Substitutions in a minibinder against the ribonuclease toxin immunity protein CdiI

The target is CdiI from Eubacteriales, possibly a single domain of the protein.

Target sequence: MRVSEEKEKYLKLYFEYICFLGELEIGAVKQMAQSKGQGAEYISCSFDPEDEDYKEGYVTLLFWKPADDEDTMIFIENSLFYERLLEVCNAHITKNSNDKELLDGYLNQIKKDLKIS

Starting binder, 80 residues: SIPAIEAAIASDEDQMVEVHEQIRAIDRQSQAASEALAAGDEGSARLLDRLGRERAGLRQRFTELFVQYLVQLRAWERAN

Here is the predicted structure of the unmutated complex.
Amino acid sequence: MRVSEEKEKYLKLYFEYICFLGELEIGAVKQMAQSKGQGAEYISCSFDPEDEDYKEGYVTLLFWKPADDEDTMIFIENSLFYERLLEVCNAHITKNSNDKELLDGYLNQIKKDLKIS
Amino acid sequence: SIPAIEAAIASDEDQMVEVHEQIRAIDRQSQAASEALAAGDEGSARLLDRLGRERAGLRQRFTELFVQYLVQLRAWERAN
Repeated sequence: MRVSEEKEKYLKLYFEYICFLGELEIGAVKQMAQSKGQGAEYISCSFDPEDEDYKEGYVTLLFWKPADDEDTMIFIENSLFYERLLEVCNAHITKNSNDKELLDGYLNQIKKDLKIS
Repeated sequence: SIPAIEAAIASDEDQMVEVHEQIRAIDRQSQAASEALAAGDEGSARLLDRLGRERAGLRQRFTELFVQYLVQLRAWERAN
């Protein structure tokens, strides 16, 4: 599998996890804003410089067995991750306009932490 | 078999939908309880605590189902 196809696969799986059947888990976005990452035992993302797996300029996606056949670590460019996050948050806001102020606040903090200008 | 894998995937998807709906219902109740607490209804603090524990359990179950779904999806891919 080519590297770009591998990145797309895991990026899609991660966002299916937090935006299941098109229903965004707002708590996941809150955790990203507050902790520079989000996740559970088997599936997570991180952009915390204090994490040993941190790679500057990238969000790290982790899929531990049995979420994948092997323990898998994928580096997603910050701008690509943020673009996808913005898409799912804006889609949620279109259907739930009362959440706009809250999600925009989380997105602004995440954008700052990802150093996107 | 392929039909059995597809049935298991559909069952997991249905269970994940149900858990997701339960989390959404808890979030609506938590919002209402939070507003009541701010308005001076001290009993709402215990309700918020209970809802928080229930939500955590549902999130854990959703993750377990999603991981199981990924296992089954890979099994389907290998069979096809």

Nothing here is measured; every structure and outcome is a computed prediction.

Candidate 1. Leu70Ala has an unfavorable predicted effect on binding. Leu70, in the binder's second helix, rests against target loop residue Ala67, which alanine hardly reaches. Binder Phe66 gains contact with target Leu13, while binder Arg59 stops packing against target Glu25. A methyl group is probably too small to fill the space, so the starting design remains the parent.

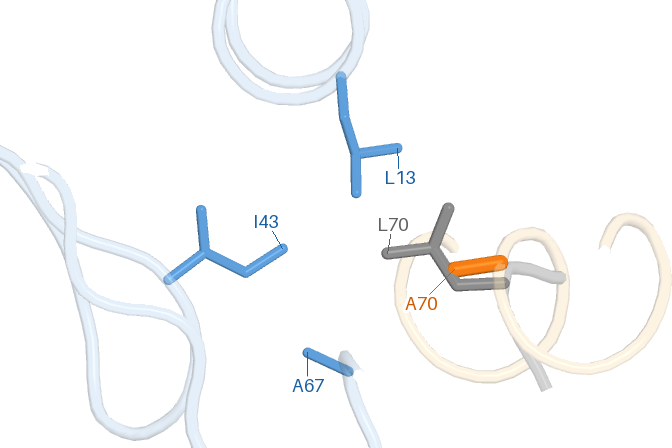
Leu70Ala beside target Leu13, Ile43 and Ala67, with the old side chain gray, the new one orange and target residues blue. Dashes in these pictures mark polar contacts in a single prediction; the text goes by what most predictions agree on, which may be fewer bonds.

Candidate 2. For the Leu70Phe variant, predicted affinity falls sharply relative to the parent. Leucine's contact with target Ala67 gives way to a complex that cannot be placed reliably. With alanine also unfavorable, the likely reading is a site of limited size that suits a flexible aliphatic chain better than a rigid ring. Leu70 stays.

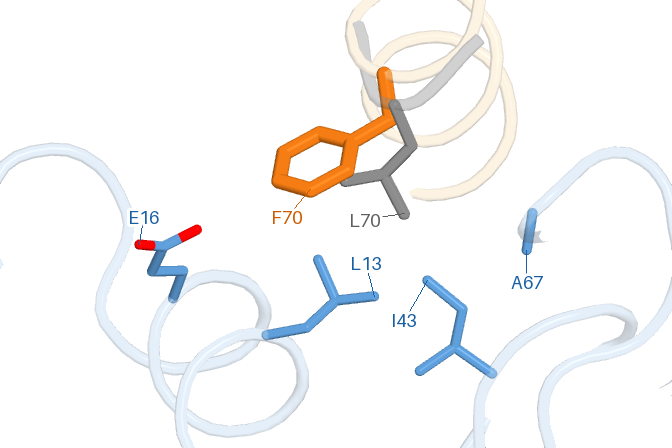
Leu70Phe with target Leu13, Glu16, Ile43 and Ala67.

Candidate 3. Val71Thr is predicted to be detrimental. Valine in the second helix packs against target Pro66, whereas threonine only grazes it. Binder Leu70 picks up target Leu13, and binder Arg59 loses its packing on target Glu25. Threonine has valine's shape but trades a methyl for a hydroxyl, probably a poor match for proline's nonpolar ring. Val71 is retained.

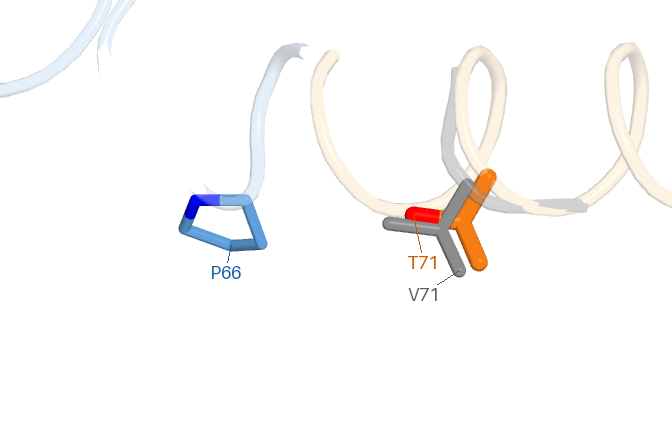
Val71Thr with target Pro66.

Candidate 4. With Phe62Leu and Phe66Ile together, predicted binding moves steeply downward. In the parent, both second-helix rings lie against target Tyr17 and Phe20, and Phe66 also reaches target Glu16 and Ile43. The variant has no dependable binding mode. Smaller aliphatic chains may cover this aromatic patch poorly, though neither substitution can be blamed individually. Both are dropped.

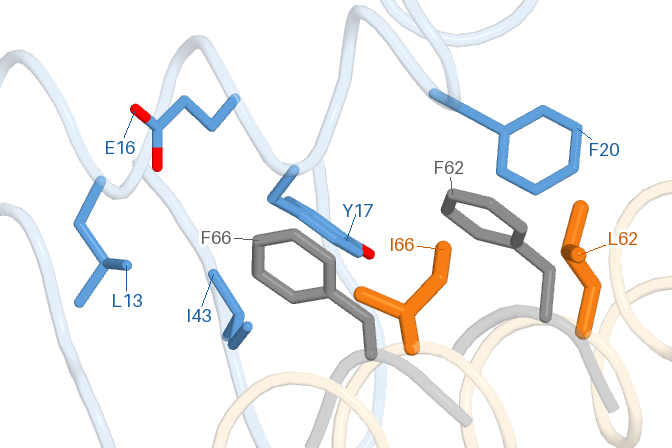
Phe62Leu and Phe66Ile with target Leu13, Glu16, Tyr17, Phe20 and Ile43.

Candidate 5. The predicted effect of Phe66Ala is strongly unfavorable. Removing the ring that spans target Glu16, Tyr17, Phe20 and Ile43 leaves the binder's position uncertain. This substitution stands alone, so it suggests that Phe66 is an anchor whose buried surface the neighboring residues cannot replace. The parent is unchanged.

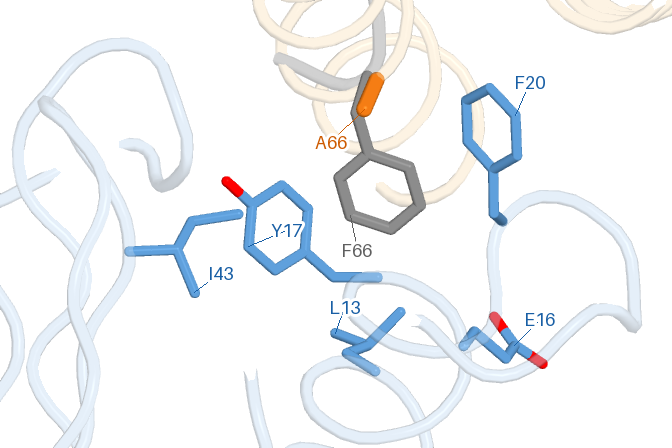
Phe66Ala with target Leu13, Glu16, Tyr17, Phe20 and Ile43.

Candidate 6. For Arg74Tyr, modelled affinity falls. Arg74, late in the second helix, hydrogen-bonds to the backbone of target Pro66 and Ala67, lies against target Asp68 and Asp69, and forms a salt bridge with the latter. Tyrosine merely brushes Ala67. A neutral ring seems a poor substitute for a charged hydrogen-bond donor on this acidic loop, and it is not kept.

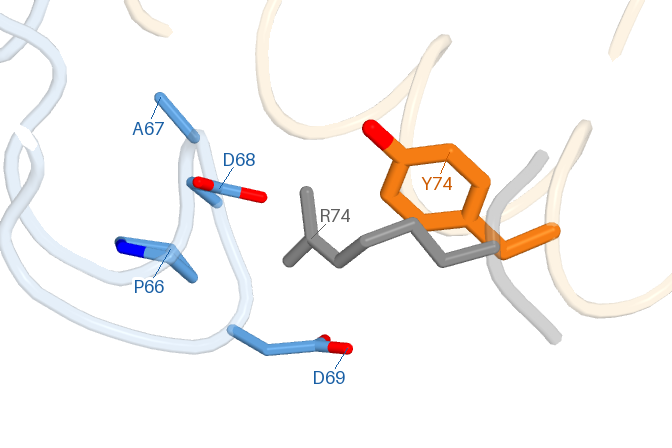
Arg74Tyr with target Pro66, Ala67, Asp68 and Asp69.

Candidate 7. Arg74Lys comes out as detrimental to predicted binding. Lysine packs and forms a salt bridge with target Asp68, but gives up arginine's backbone hydrogen bonds and its bridge to target Asp69. It also sits near the like charge of target Lys9. Positive charge alone appears insufficient: arginine's broad guanidinium group can engage backbone and carboxylate at once. Arg74 stays.

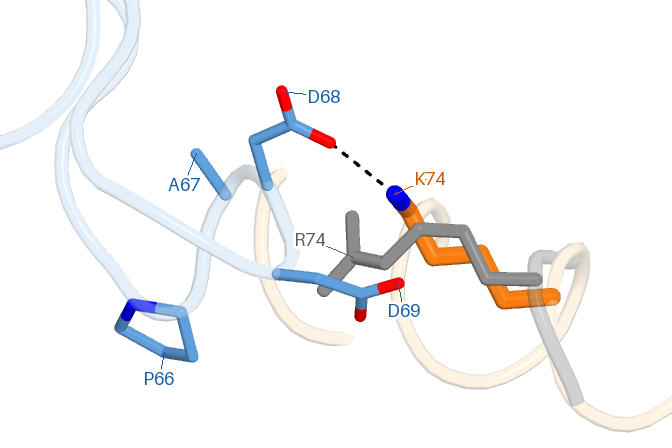
Arg74Lys with target Pro66, Ala67, Asp68 and Asp69.

Candidate 8. Phe66Gln sends predicted binding far downward. Glutamine replaces the ring's broad packing with a hydrogen bond to the backbone of target Tyr17. Binder Ile23 and Arg59 now meet target Phe20, while binder Met16, His20 and Phe62 lose target Phe20, Glu23 and Tyr17, respectively. As with alanine, the missing hydrophobic surface is the probable cause, and Phe66 remains.

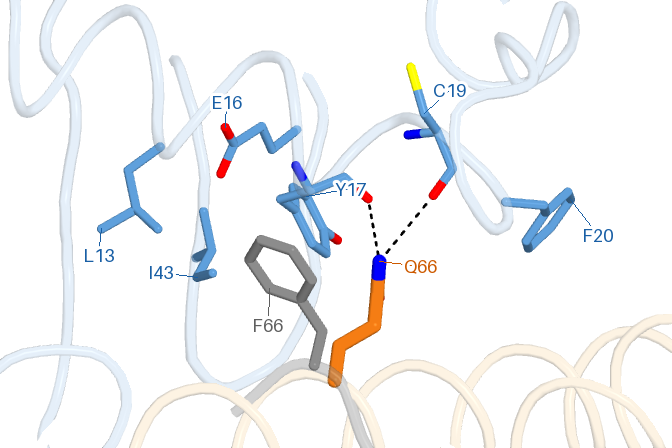
Phe66Gln with target Leu13, Glu16, Tyr17, Cys19, Phe20 and Ile43.

Candidate 9. Glu64Arg has a favorable predicted effect on binding. The glutamate, in the second helix, has no lasting contact with the target, whereas arginine forms a salt bridge with target Glu41. Reversing the charge plausibly suits this acidic surface and extends the interface at its edge. This candidate becomes the parent.

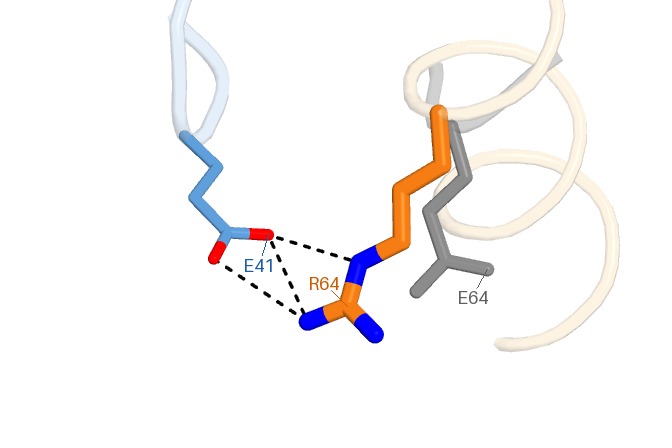
Glu64Arg with target Glu41.

Candidate 10. For the variant carrying Val17Pro and Arg24Leu, expected affinity falls sharply. Both positions are in the binder's first helix. In the current parent, Val17 packs against target Phe20 and Arg24 forms a salt bridge with target Glu23. Neither replacement holds a contact, although binder Met16 gains target Leu21. Proline may distort the helix and leucine cannot pair with a carboxylate, but their effects are not separable. Neither is kept.

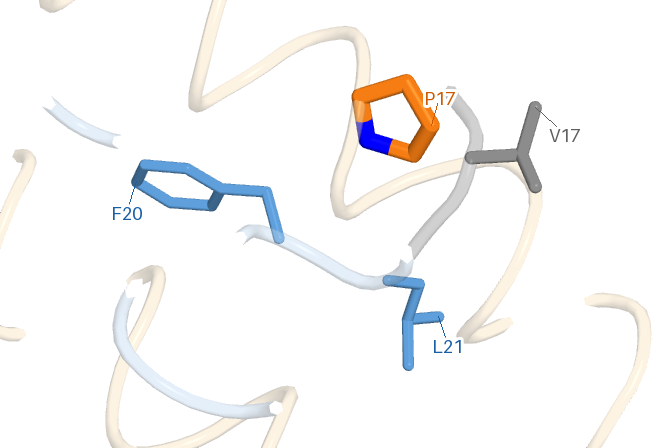
Val17Pro with target Phe20 and Leu21.

Candidate 11. Arg24Met with Leu70Glu is predicted to be highly detrimental. Methionine loses the salt bridge to target Glu23. Leu70 touches target Leu13 and Ala67 in this parent; glutamate keeps only Leu13 and brings its charge close to target Glu16. Binder Val17 and His20 leave target Phe20, and other contacts shift, including a new one between binder Thr63 and target Tyr42. Lost attraction and added repulsion may both contribute. The parent stands.

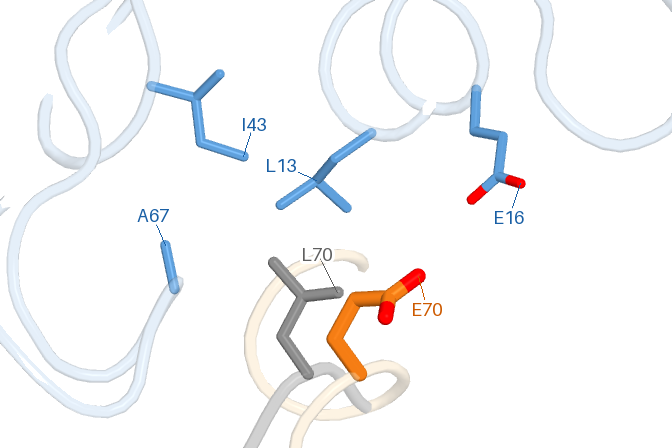
Leu70Glu with target Leu13, Glu16, Ile43 and Ala67.

Candidate 12. With Arg59Trp and Asn80Gln, predicted binding moves upward. Arg59, in the second helix, packs against target Glu25 and forms a salt bridge with it. Tryptophan keeps the packing and adds both packing and a hydrogen bond with target Tyr17. Binder Glu13 and Phe66 gain contact with target Phe20 as binder Val17 and His20 lose it, and His20 hydrogen-bonds to target Glu25. Terminal position 80 has no stable contact either way, so the indole is the likelier contributor, though it is not tested alone. Both substitutions enter the new parent.

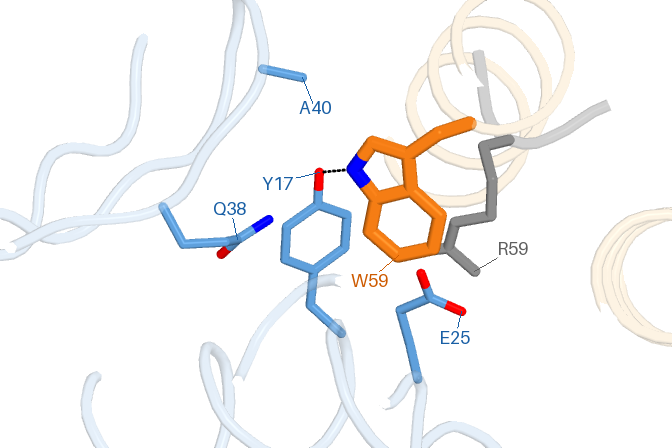
Arg59Trp with target Tyr17, Glu25, Gln38 and Ala40.

Candidate 13. The combined effect of Trp59Arg and Arg64Glu on predicted binding is strongly unfavorable. The restored arginine only skims target Tyr17 and Glu25, against which tryptophan packs. Binder His20 loses its hydrogen bond to target Glu25, and binder Tyr69 leaves target Phe20. Neither residue at 64 has a persistent contact here, so contacts do not explain any part it plays. Gln80, the only remaining change from the start, appears unable to sustain the gain. Trp59 and Arg64 stay.

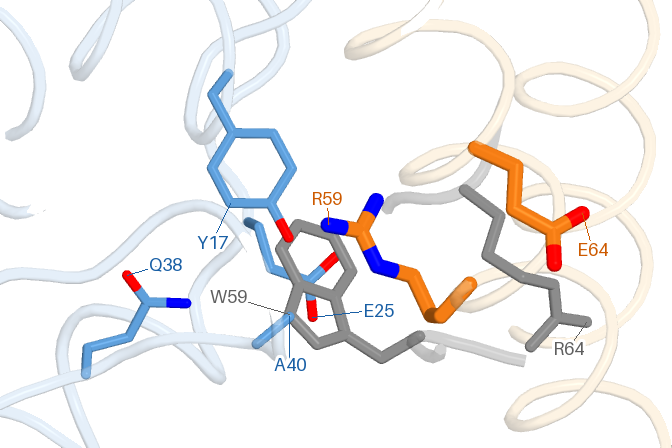
Trp59Arg and Arg64Glu with target Tyr17, Glu25, Gln38 and Ala40.

Candidate 14. For Arg24Pro with Phe62Leu, computed affinity drops a long way. Proline removes the salt bridge to target Glu23, while leucine keeps phenylalanine's contact with target Phe20 but loses target Tyr17. Binder Glu13 and Tyr69 also leave target Phe20, and binder His20 stops packing against target Glu23. A disturbed first helix, reduced aromatic coverage or both could be responsible. The pair is discarded.

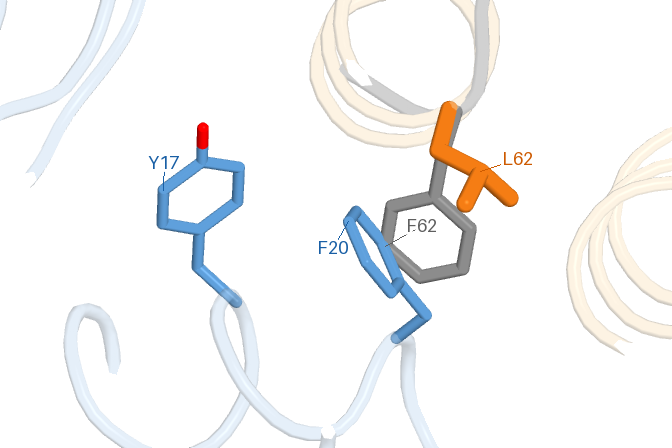
Phe62Leu with target Tyr17 and Phe20.

Candidate 15. His20Lys is predicted to be roughly inconsequential. Histidine, in the first helix, lies against target Glu23 and Glu25 and hydrogen-bonds to the latter. Lysine still packs against Glu23, adds a hydrogen bond to its backbone and forms a salt bridge with Glu25. One set of polar interactions seems to trade evenly for another, and the parent keeps His20.

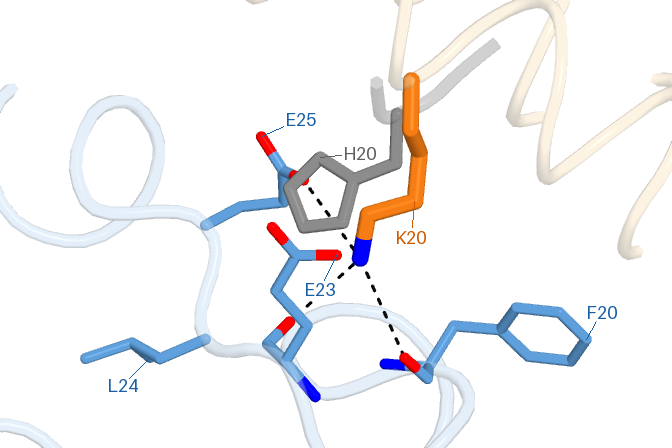
His20Lys with target Phe20, Glu23, Leu24 and Glu25.

Candidate 16. Phe66His with Arg74Lys takes predicted binding steeply downward. The parent's Phe66 covers target Leu13, Glu16, Tyr17, Phe20 and Ile43, while Arg74 grips the target loop from Pro66 to Asp69. No reliable complex emerges for the variant. Lysine is already unfavorable alone in an earlier parent, and the smaller, more polar histidine ring may add to the loss. Neither is adopted.

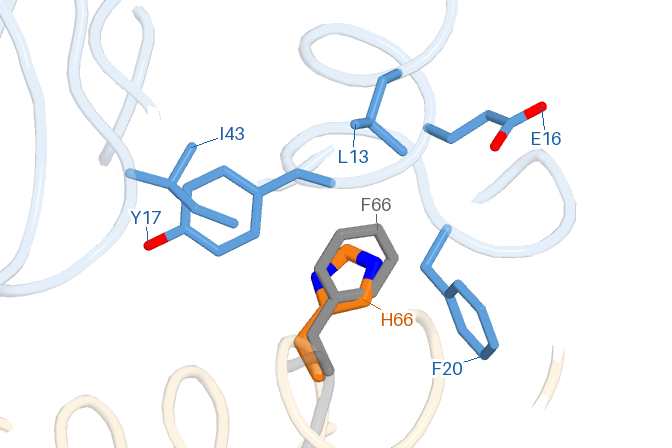
Phe66His, laid onto the parent's pose, with target Leu13, Glu16, Tyr17, Phe20 and Ile43.

The best design overall is candidate 12, which carries Arg59Trp, Glu64Arg and Asn80Gln. It is predicted to bind far better than the starting design, with a confidently modelled interface.

Final sequence: SIPAIEAAIASDEDQMVEVHEQIRAIDRQSQAASEALAAGDEGSARLLDRLGRERAGLWQRFTRLFVQYLVQLRAWERAQ

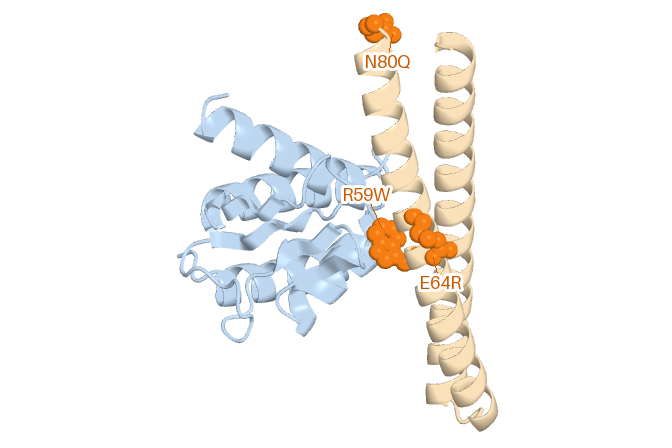
The whole final complex, with the target pale blue, the binder pale orange and side chains that differ from the start as orange spheres.

The predictions favor an aromatic center on the binder's second helix, facing target Tyr17 and Phe20. Binder Phe66 has the clearest support. Phe62 and Trp59 are favored beside it, although each is only changed alongside another position. Next to these, the preference is for medium-sized nonpolar side chains: binder Leu70 against target Leu13 and Ala67, and binder Val71 against target Pro66. Binder Thr63, which hydrogen-bonds to target Tyr17, and binder Val67, which packs against target Tyr42, Ile43, Pro66 and Ala67, complete the center but are untested.

Around the acidic rim, the predictions favor positive charges and hydrogen-bond donors. Binder position 74 prefers arginine for the target loop ending at Asp69. Arginine also beats glutamate at binder position 64, though its bridge to target Glu41 does not persist in the final model. Binder Arg24 and the untested Arg55 pair with target Glu23 and Glu25, respectively, and binder position 20 accepts histidine or lysine.

On the binder, the predictions argue against small or polar residues at 66, shrinking or enlarging Leu70, a hydroxyl at 71 and replacing Arg74, even with lysine. Proline in the first helix, loss of the charge at 24 and an acid near target Glu16 also look risky, though that evidence comes only from paired substitutions.